Nanobody substitutions against a DUF721 domain-containing protein

The surface this nanobody covers is mostly helical, with hydrophobic side chains lying among charged ones. It belongs to the target, a DUF721 domain-containing protein from Bacteroidales. All structures and binding outcomes here are computed predictions, with no experiment behind them.

Target sequence: MKRTEAKNVGQIINDLLKKENLDVALDEHRASALWPQIVGDGINRYTISRSVTGGVMTVRLSSASLANELMLIRASIIQRINEALGREIIHEIIFK

Starting nanobody: QVQLVETGGGLVQPGGSLRLSCAASGFTMRFYDMGWARQVPGKGLEWVSRIDTGGNTDYQDSVKGRFTISRDNAKSTVYLQMNSLKPEDTAVYYCAKFYFPYDDEGALWGQGTQVTVSS

Numbering runs sequentially along each chain and follows no antibody scheme. The binder's CDR1 loop lies against target I43, Y46, L66 and E69, its CDR2 touches target G42, and its CDR3 covers target I38 to G40 and the helix carrying I73 and R80. Every substitution is in the binder, and each mutant is built on and compared with the best design so far, initially the starting nanobody.

In CDR1, R30 hydrogen-bonds to target Y46, and F31 rests against target Y46, L66 and E69. Is predicted binding preserved, improved or reduced following R30→K/F31→D?

Result: Reduced, and the model finds no reliable pose. Aspartate removes a ring and would put negative charge near target E69, a plausible cause, though the lysine may contribute.

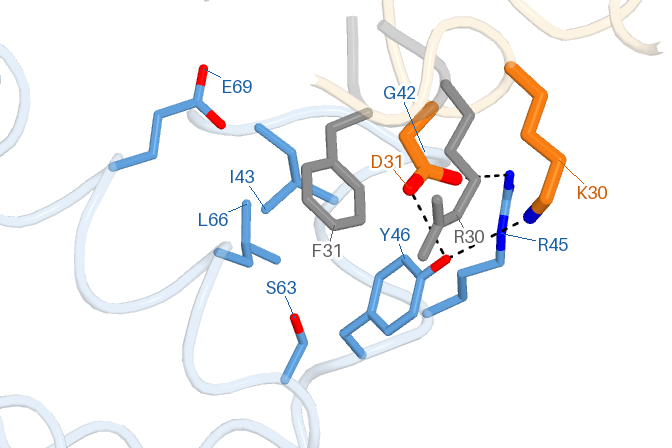
R30→K/F31→D near target Y46, L66 and E69, with old side chains gray, new ones orange and target residues blue. Throughout, dashed lines are the polar contacts of just the one model drawn; the text follows the consensus of the predictions, so the two can differ.

Binder Y32 touches target I43 and hydrogen-bonds to target E69, while F100 in CDR3 sits among target I38, S76, I77 and R80. Does Y32→N/F100→D do anything to binding at all?

Result: Yes, it greatly weakens predicted binding, leaving no dependable pose. Small polar side chains probably cannot cover the surface that the two rings bury.

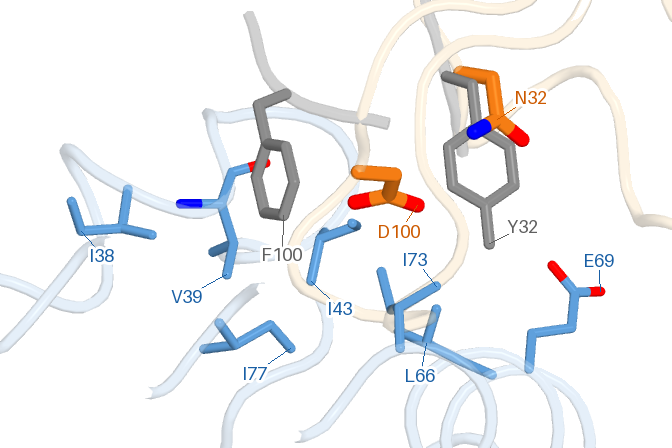
Y32→N/F100→D laid onto the earlier design's pose, near target I38, I43, E69 and I77.

In CDR3, F98 has no steady target contact, and D103 forms a salt bridge with target R80. Does F98→G/D103→S make the nanobody bind better?

Result: No, it is predicted to bind far worse, and its placement is uncertain. Serine cannot form the salt bridge, and glycine may loosen a loop that F98 supports, but this mutant cannot separate the two effects.

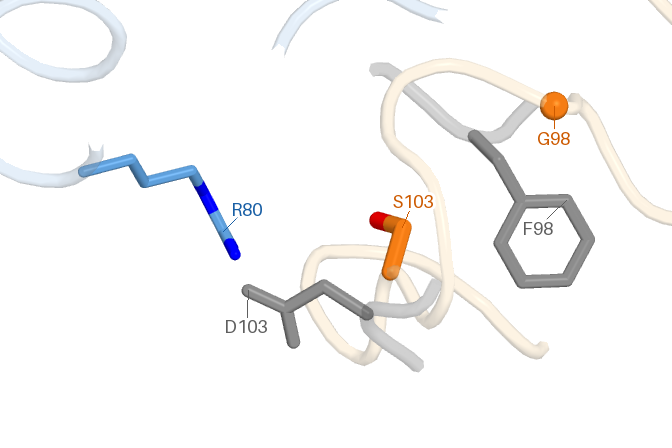
F98→G/D103→S, shown with target R80.

D103→L alone replaces the acidic partner of target R80 with a hydrophobic side chain of similar size. Can it be made without losing binding?

Result: No, binding is expected to drop, and no convincing pose emerges. Leucine offers arginine neither a charge nor a side-chain hydrogen bond, which suggests this position needs a polar group.

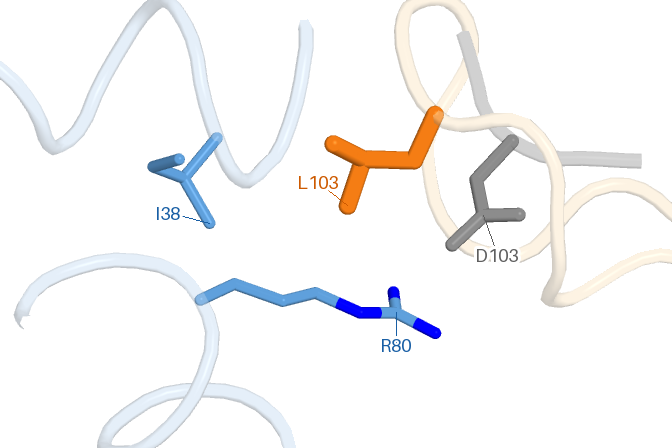
D103→L, shown with target I38 and R80.

Binder F100 lies against target I38, S76, I77 and R80, while binder G106 only grazes that arginine. Does F100→Q/G106→W weaken or strengthen the association?

Result: It weakens the predicted association sharply, with no trustworthy pose. Glutamine likely gives up hydrophobic packing, and tryptophan may crowd a spot that held no side chain.

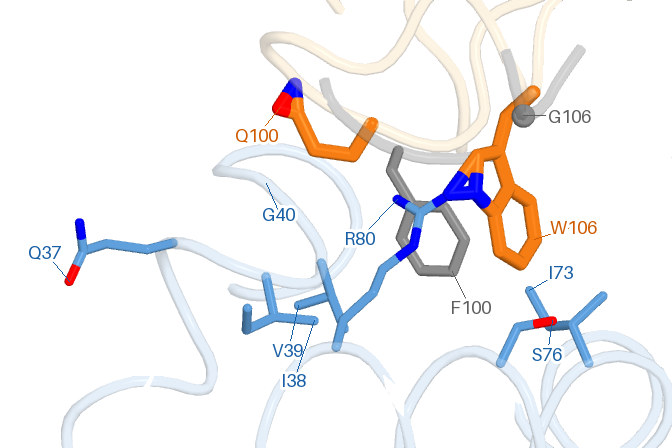
F100→Q/G106→W near target I38, I73, S76 and R80.

In CDR3, P101 fits against target V39 and G40, and Y102 makes no lasting target contact. Does P101→F/Y102→T sacrifice binding strength?

Result: Yes, a great deal of predicted strength is lost, and the pose is unresolved. A compact, rigid proline may suit the close approach to the target backbone, although binder Y102 could also help shape the loop.

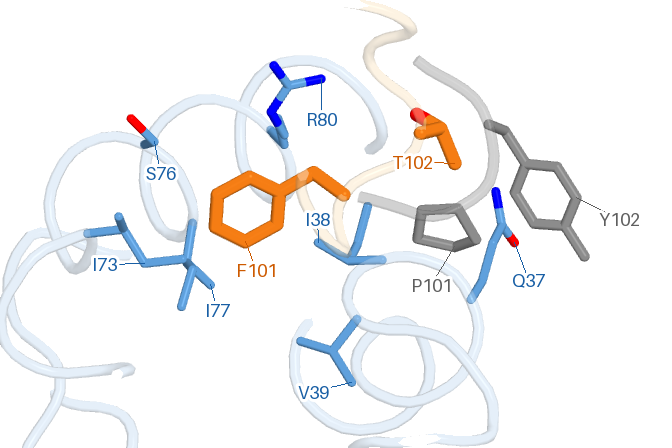
P101→F/Y102→T laid onto the earlier design's pose, near target I38, V39 and R80.

Binder F31 contacts target Y46, L66 and E69, and binder P101 meets target V39 and G40. Is predicted binding preserved, improved or reduced following F31→W/P101→L?

Result: Reduced, without a reliable pose. Both replacements are hydrophobic but larger, so shape probably matters at one or both sites.

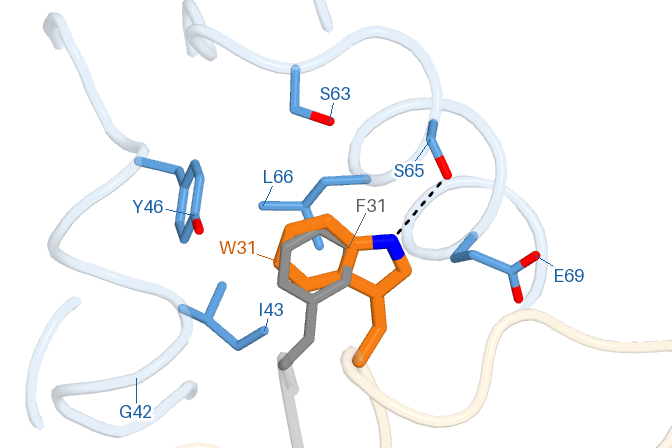
F31→W near target Y46, L66 and E69.

Y99 in CDR3 leans on target I73, while F31 in CDR1 covers target Y46, L66 and E69. Does F31→S/Y99→S have any effect on binding?

Result: Yes, modelled binding is much weaker, and the nanobody cannot be placed with confidence. Serines would presumably leave gaps over nonpolar surface beneath both loops.

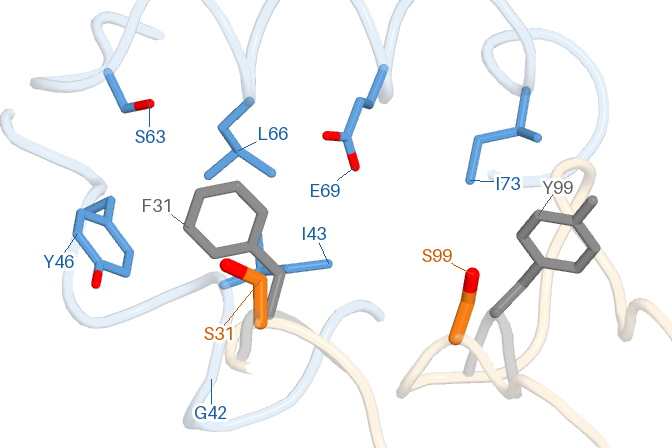
F31→S/Y99→S laid onto the earlier design's pose, near target Y46, L66, E69 and I73.

Y32→F removes only the hydroxyl from a residue that touches target I43 and E69 and hydrogen-bonds to the latter. Does it make the nanobody bind better?

Result: Yes, predicted binding goes up, and this becomes the best design so far. Binder F32 still lies against target E69, which gains a salt bridge to binder K97 and a hydrogen bond to binder Y99 while losing its bonds to binder T28. Binder F100 trades contact with target I38 for target I73. Removing the hydroxyl seems to free the glutamate for better partners, including one of opposite charge.

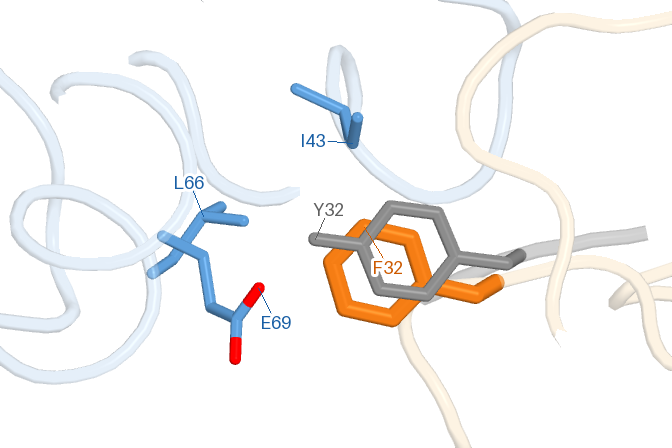
Y32→F near target I43, L66 and E69.

Binder F31 now rests on target Y46 and L66, and binder F32 on target E69. Can F31→M/F32→N be made without losing binding?

Result: No, computed binding drops, and no firm pose remains. The adjacent rings probably supply a broad packing surface that flexible methionine and polar asparagine do not reproduce together.

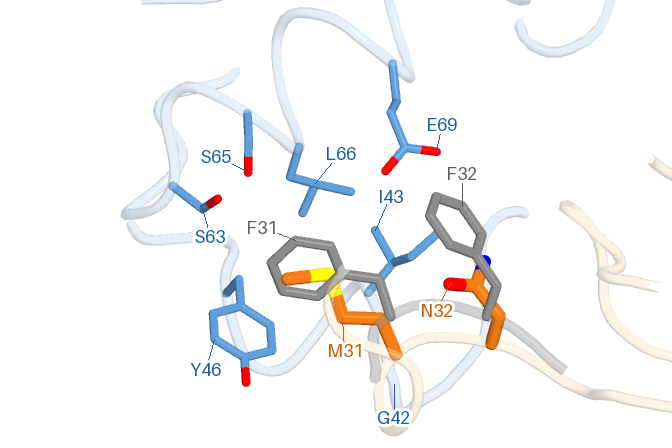
F31→M/F32→N near target I43, Y46, L66 and E69.

G26 in CDR1 just brushes target E69, while binder Y99 hydrogen-bonds to that glutamate and touches target I73. Does G26→Q/Y99→Q weaken or strengthen the association?

Result: It weakens the modelled association. Binder Q26 finds no steady contact, and Q99 keeps target I73 but loses the hydrogen bond. The salt bridge from binder K97 to target E69 also goes, as does a hydrogen bond from binder E105 to target S76. Binder T28 and F100 regain their starting contacts with target E69 and I38, apparently too little to compensate.

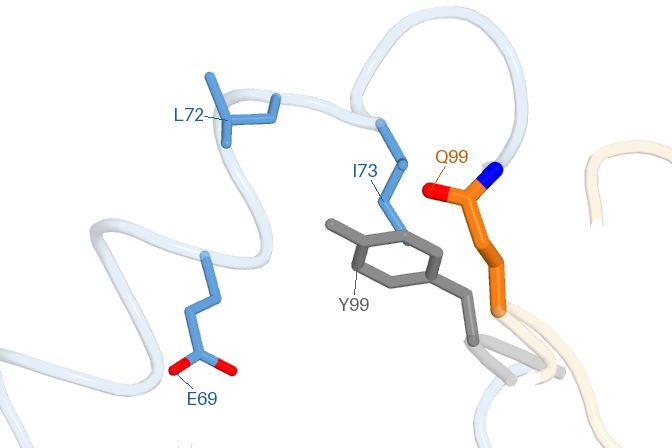
Y99→Q near target E69, L72 and I73.

G54 in CDR2 has no stable target contact, and D103 in CDR3 pairs with the charge of target R80. Does G54→N/D103→S sacrifice binding strength?

Result: No, predicted strength improves, and both substitutions are carried forward. Binder N54 hydrogen-bonds to target D41 and R45, and binder S103 hydrogen-bonds to target R80. The added CDR2 contacts may explain the gain, though neither substitution is tested alone. Since serine is tolerated at 103 here, F98→G becomes the likelier cause of the loss with F98→G/D103→S.

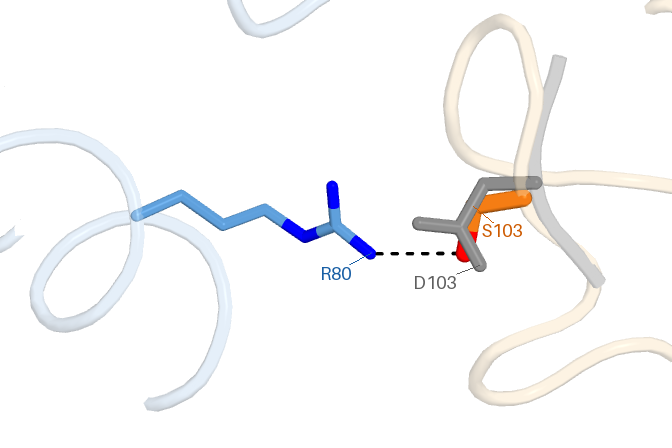
D103→S beside target R80.

Binder P101 sits against target V39 and G40, and binder S103 bonds to target R80. Is predicted binding preserved, improved or reduced following P101→L/S103→W?

Result: Greatly reduced, with no dependable pose. Losing proline may alter the loop's shape, while tryptophan puts bulk where a small polar group met the arginine.

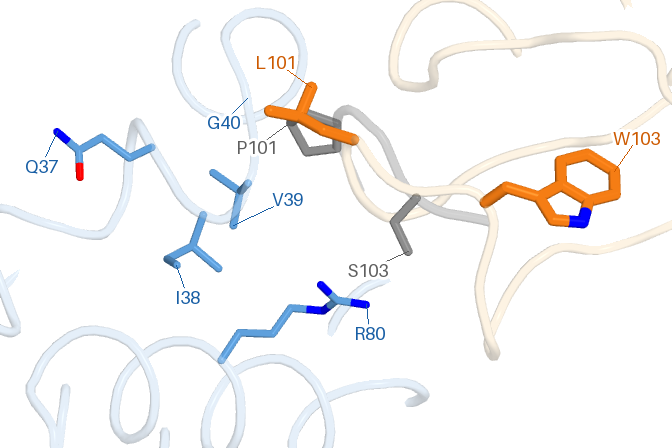
P101→L/S103→W near target V39, G40 and R80.

Binder F32 lies against target E69, and binder Y99 bonds to that glutamate while covering target I73. Does F32→L/Y99→L change binding at all?

Result: Yes, it weakens predicted binding severely, and the placement is unclear. Leucines keep the hydrophobic character but lack the flat rings and the tyrosine hydroxyl, so hydrophobicity alone seems insufficient here.

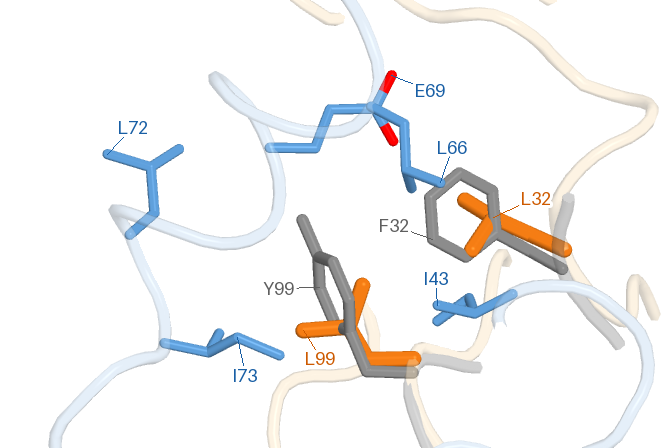
F32→L/Y99→L near target I43, E69 and I73.

F32→Y returns the hydroxyl to the ring beside target E69, now in a binder carrying N54 and S103. Does it make the nanobody bind better?

Result: No, it is predicted to bind worse. Binder Y32 hydrogen-bonds to target E69 again, and binder K97 and Y99 lose their bonds to it. This supports the inference that one hydrogen bond can displace a better arrangement.

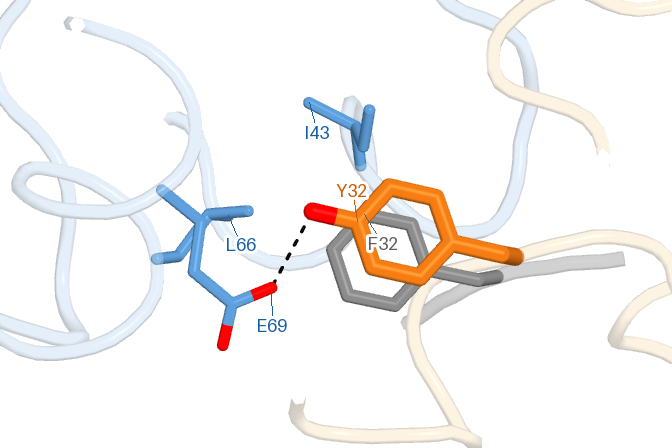
F32→Y near target I43, L66 and E69.

Binder R30 hydrogen-bonds to target Y46. Can R30→F be made without losing binding?

Result: Yes, binding is expected to hold about steady. Binder F30 lies against target Y46, so nonpolar contact appears to make up for the hydrogen bond. With no clear gain, the best design so far keeps R30.

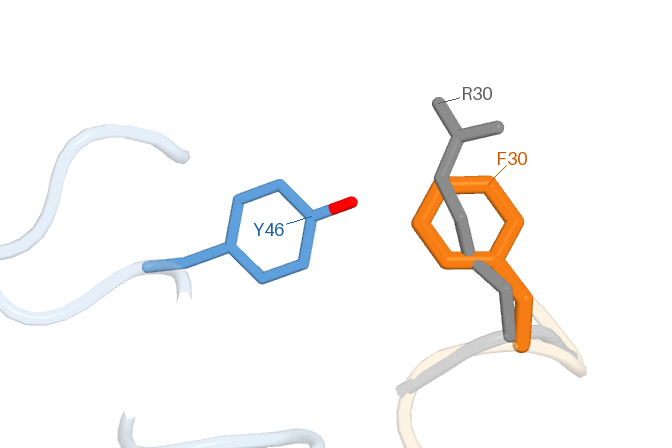
R30→F beside target Y46.

Binder F32 touches target E69, and K97 in CDR3 forms a salt bridge with it. Does F32→R/K97→R weaken or strengthen the association?

Result: It greatly weakens the predicted association, leaving no credible pose. Although arginine complements glutamate, two of them may crowd and repel each other beside the hydrophobic target residues I43, L66 and L70.

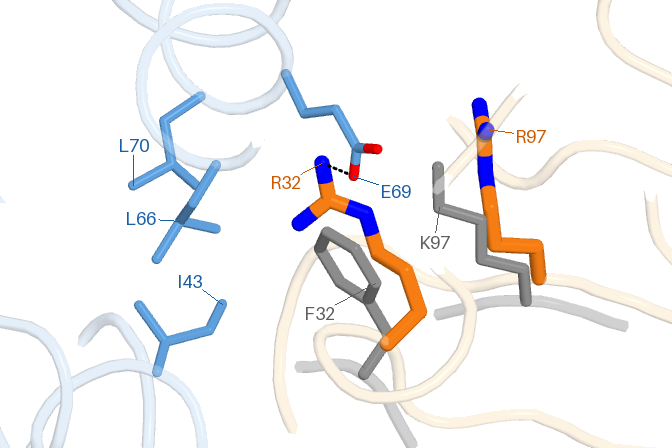
F32→R/K97→R near target I43, L66, E69 and L70.

In CDR1, F27 makes only glancing contact with target E69, and R30 bonds to target Y46. Does F27→R/R30→M sacrifice binding strength?

Result: No, predicted strength improves, and both substitutions are kept. Binder M30 rests on target Y46, while binder R27 has no steady contact. Binder T28 gains contact with target S65 and a hydrogen bond to target E69, and binder F32 reaches target I43. Hydrogen bonds from binder T53 to the backbone of target G42 and from binder E105 to target S76 are lost. CDR1 may settle more snugly, but the contacts do not reveal which substitution is responsible.

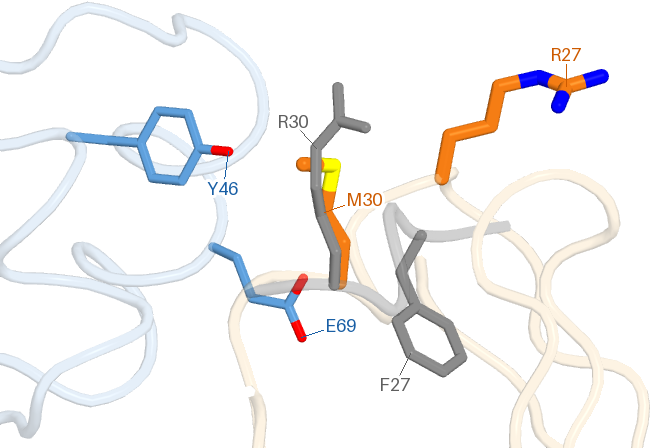
F27→R/R30→M, shown with target Y46 and E69.

Binder R27 has no lasting target contact, while binder Y99 lies against target E69 and I73 and hydrogen-bonds to the glutamate. Is predicted binding preserved, improved or reduced following R27→F/Y99→L?

Result: Greatly reduced. Binder F27 only skims target E69, and binder L99 keeps just target I73. Binder T28, F31 and F32 lose contact with target S65, S63 and I43 respectively, though T28 gains a backbone hydrogen bond to target E69. Losing the tyrosine is a likely cause, in line with the other mutants at 99, but the change at 27 may also unsettle CDR1.

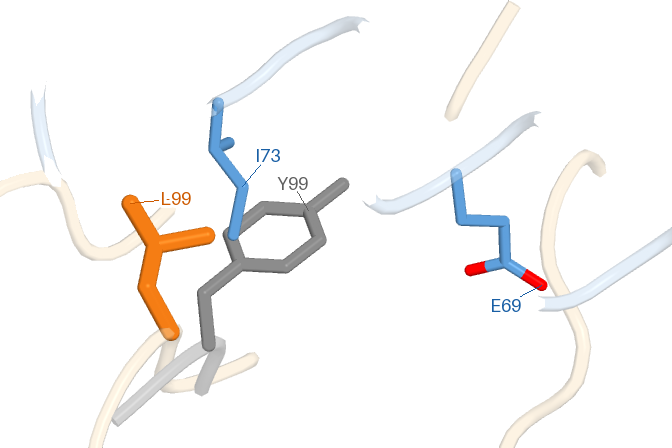
Y99→L near target E69 and I73.

The best design overall carries F27→R/R30→M/Y32→F/G54→N/D103→S. It is predicted to bind far better than the starting nanobody, and its interface is modelled with confidence.

Final sequence: QVQLVETGGGLVQPGGSLRLSCAASGRTMMFFDMGWARQVPGKGLEWVSRIDTNGNTDYQDSVKGRFTISRDNAKSTVYLQMNSLKPEDTAVYYCAKFYFPYSDEGALWGQGTQVTVSS

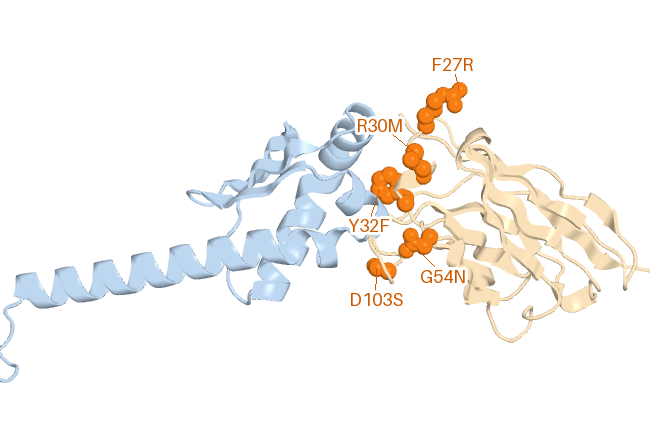
The whole final complex, with the target pale blue, the binder pale orange and side chains that differ from the start as orange spheres.

The predictions favor a binder organized around target E69, with lysine at 97 for a salt bridge, tyrosine at 99 and threonine at 28 for hydrogen bonds, and phenylalanine at 32 against target I43, L66, E69 and L70. The preference for phenylalanine over tyrosine at 32 is the best supported, since it is isolated in both directions.

Around this center, they favor binder F31 on target Y46 and L66, binder F100 on target S76, I77 and R80, and binder P101 on target V39 and G40, although that evidence comes from paired substitutions. Binder position 30 is more permissive, accepting arginine, phenylalanine or methionine beside target Y46, with methionine favored in combination with binder R27. Polar groups suit the target's arginines: binder N54 meets target R45, and binder S103 and E105 meet target R80.

The predictions disfavor leucine at binder position 103 and, as parts of paired changes, small or polar replacements for the interface rings, extra bulk at 101, 103 or 106, glycine at 98, and arginines at both 32 and 97.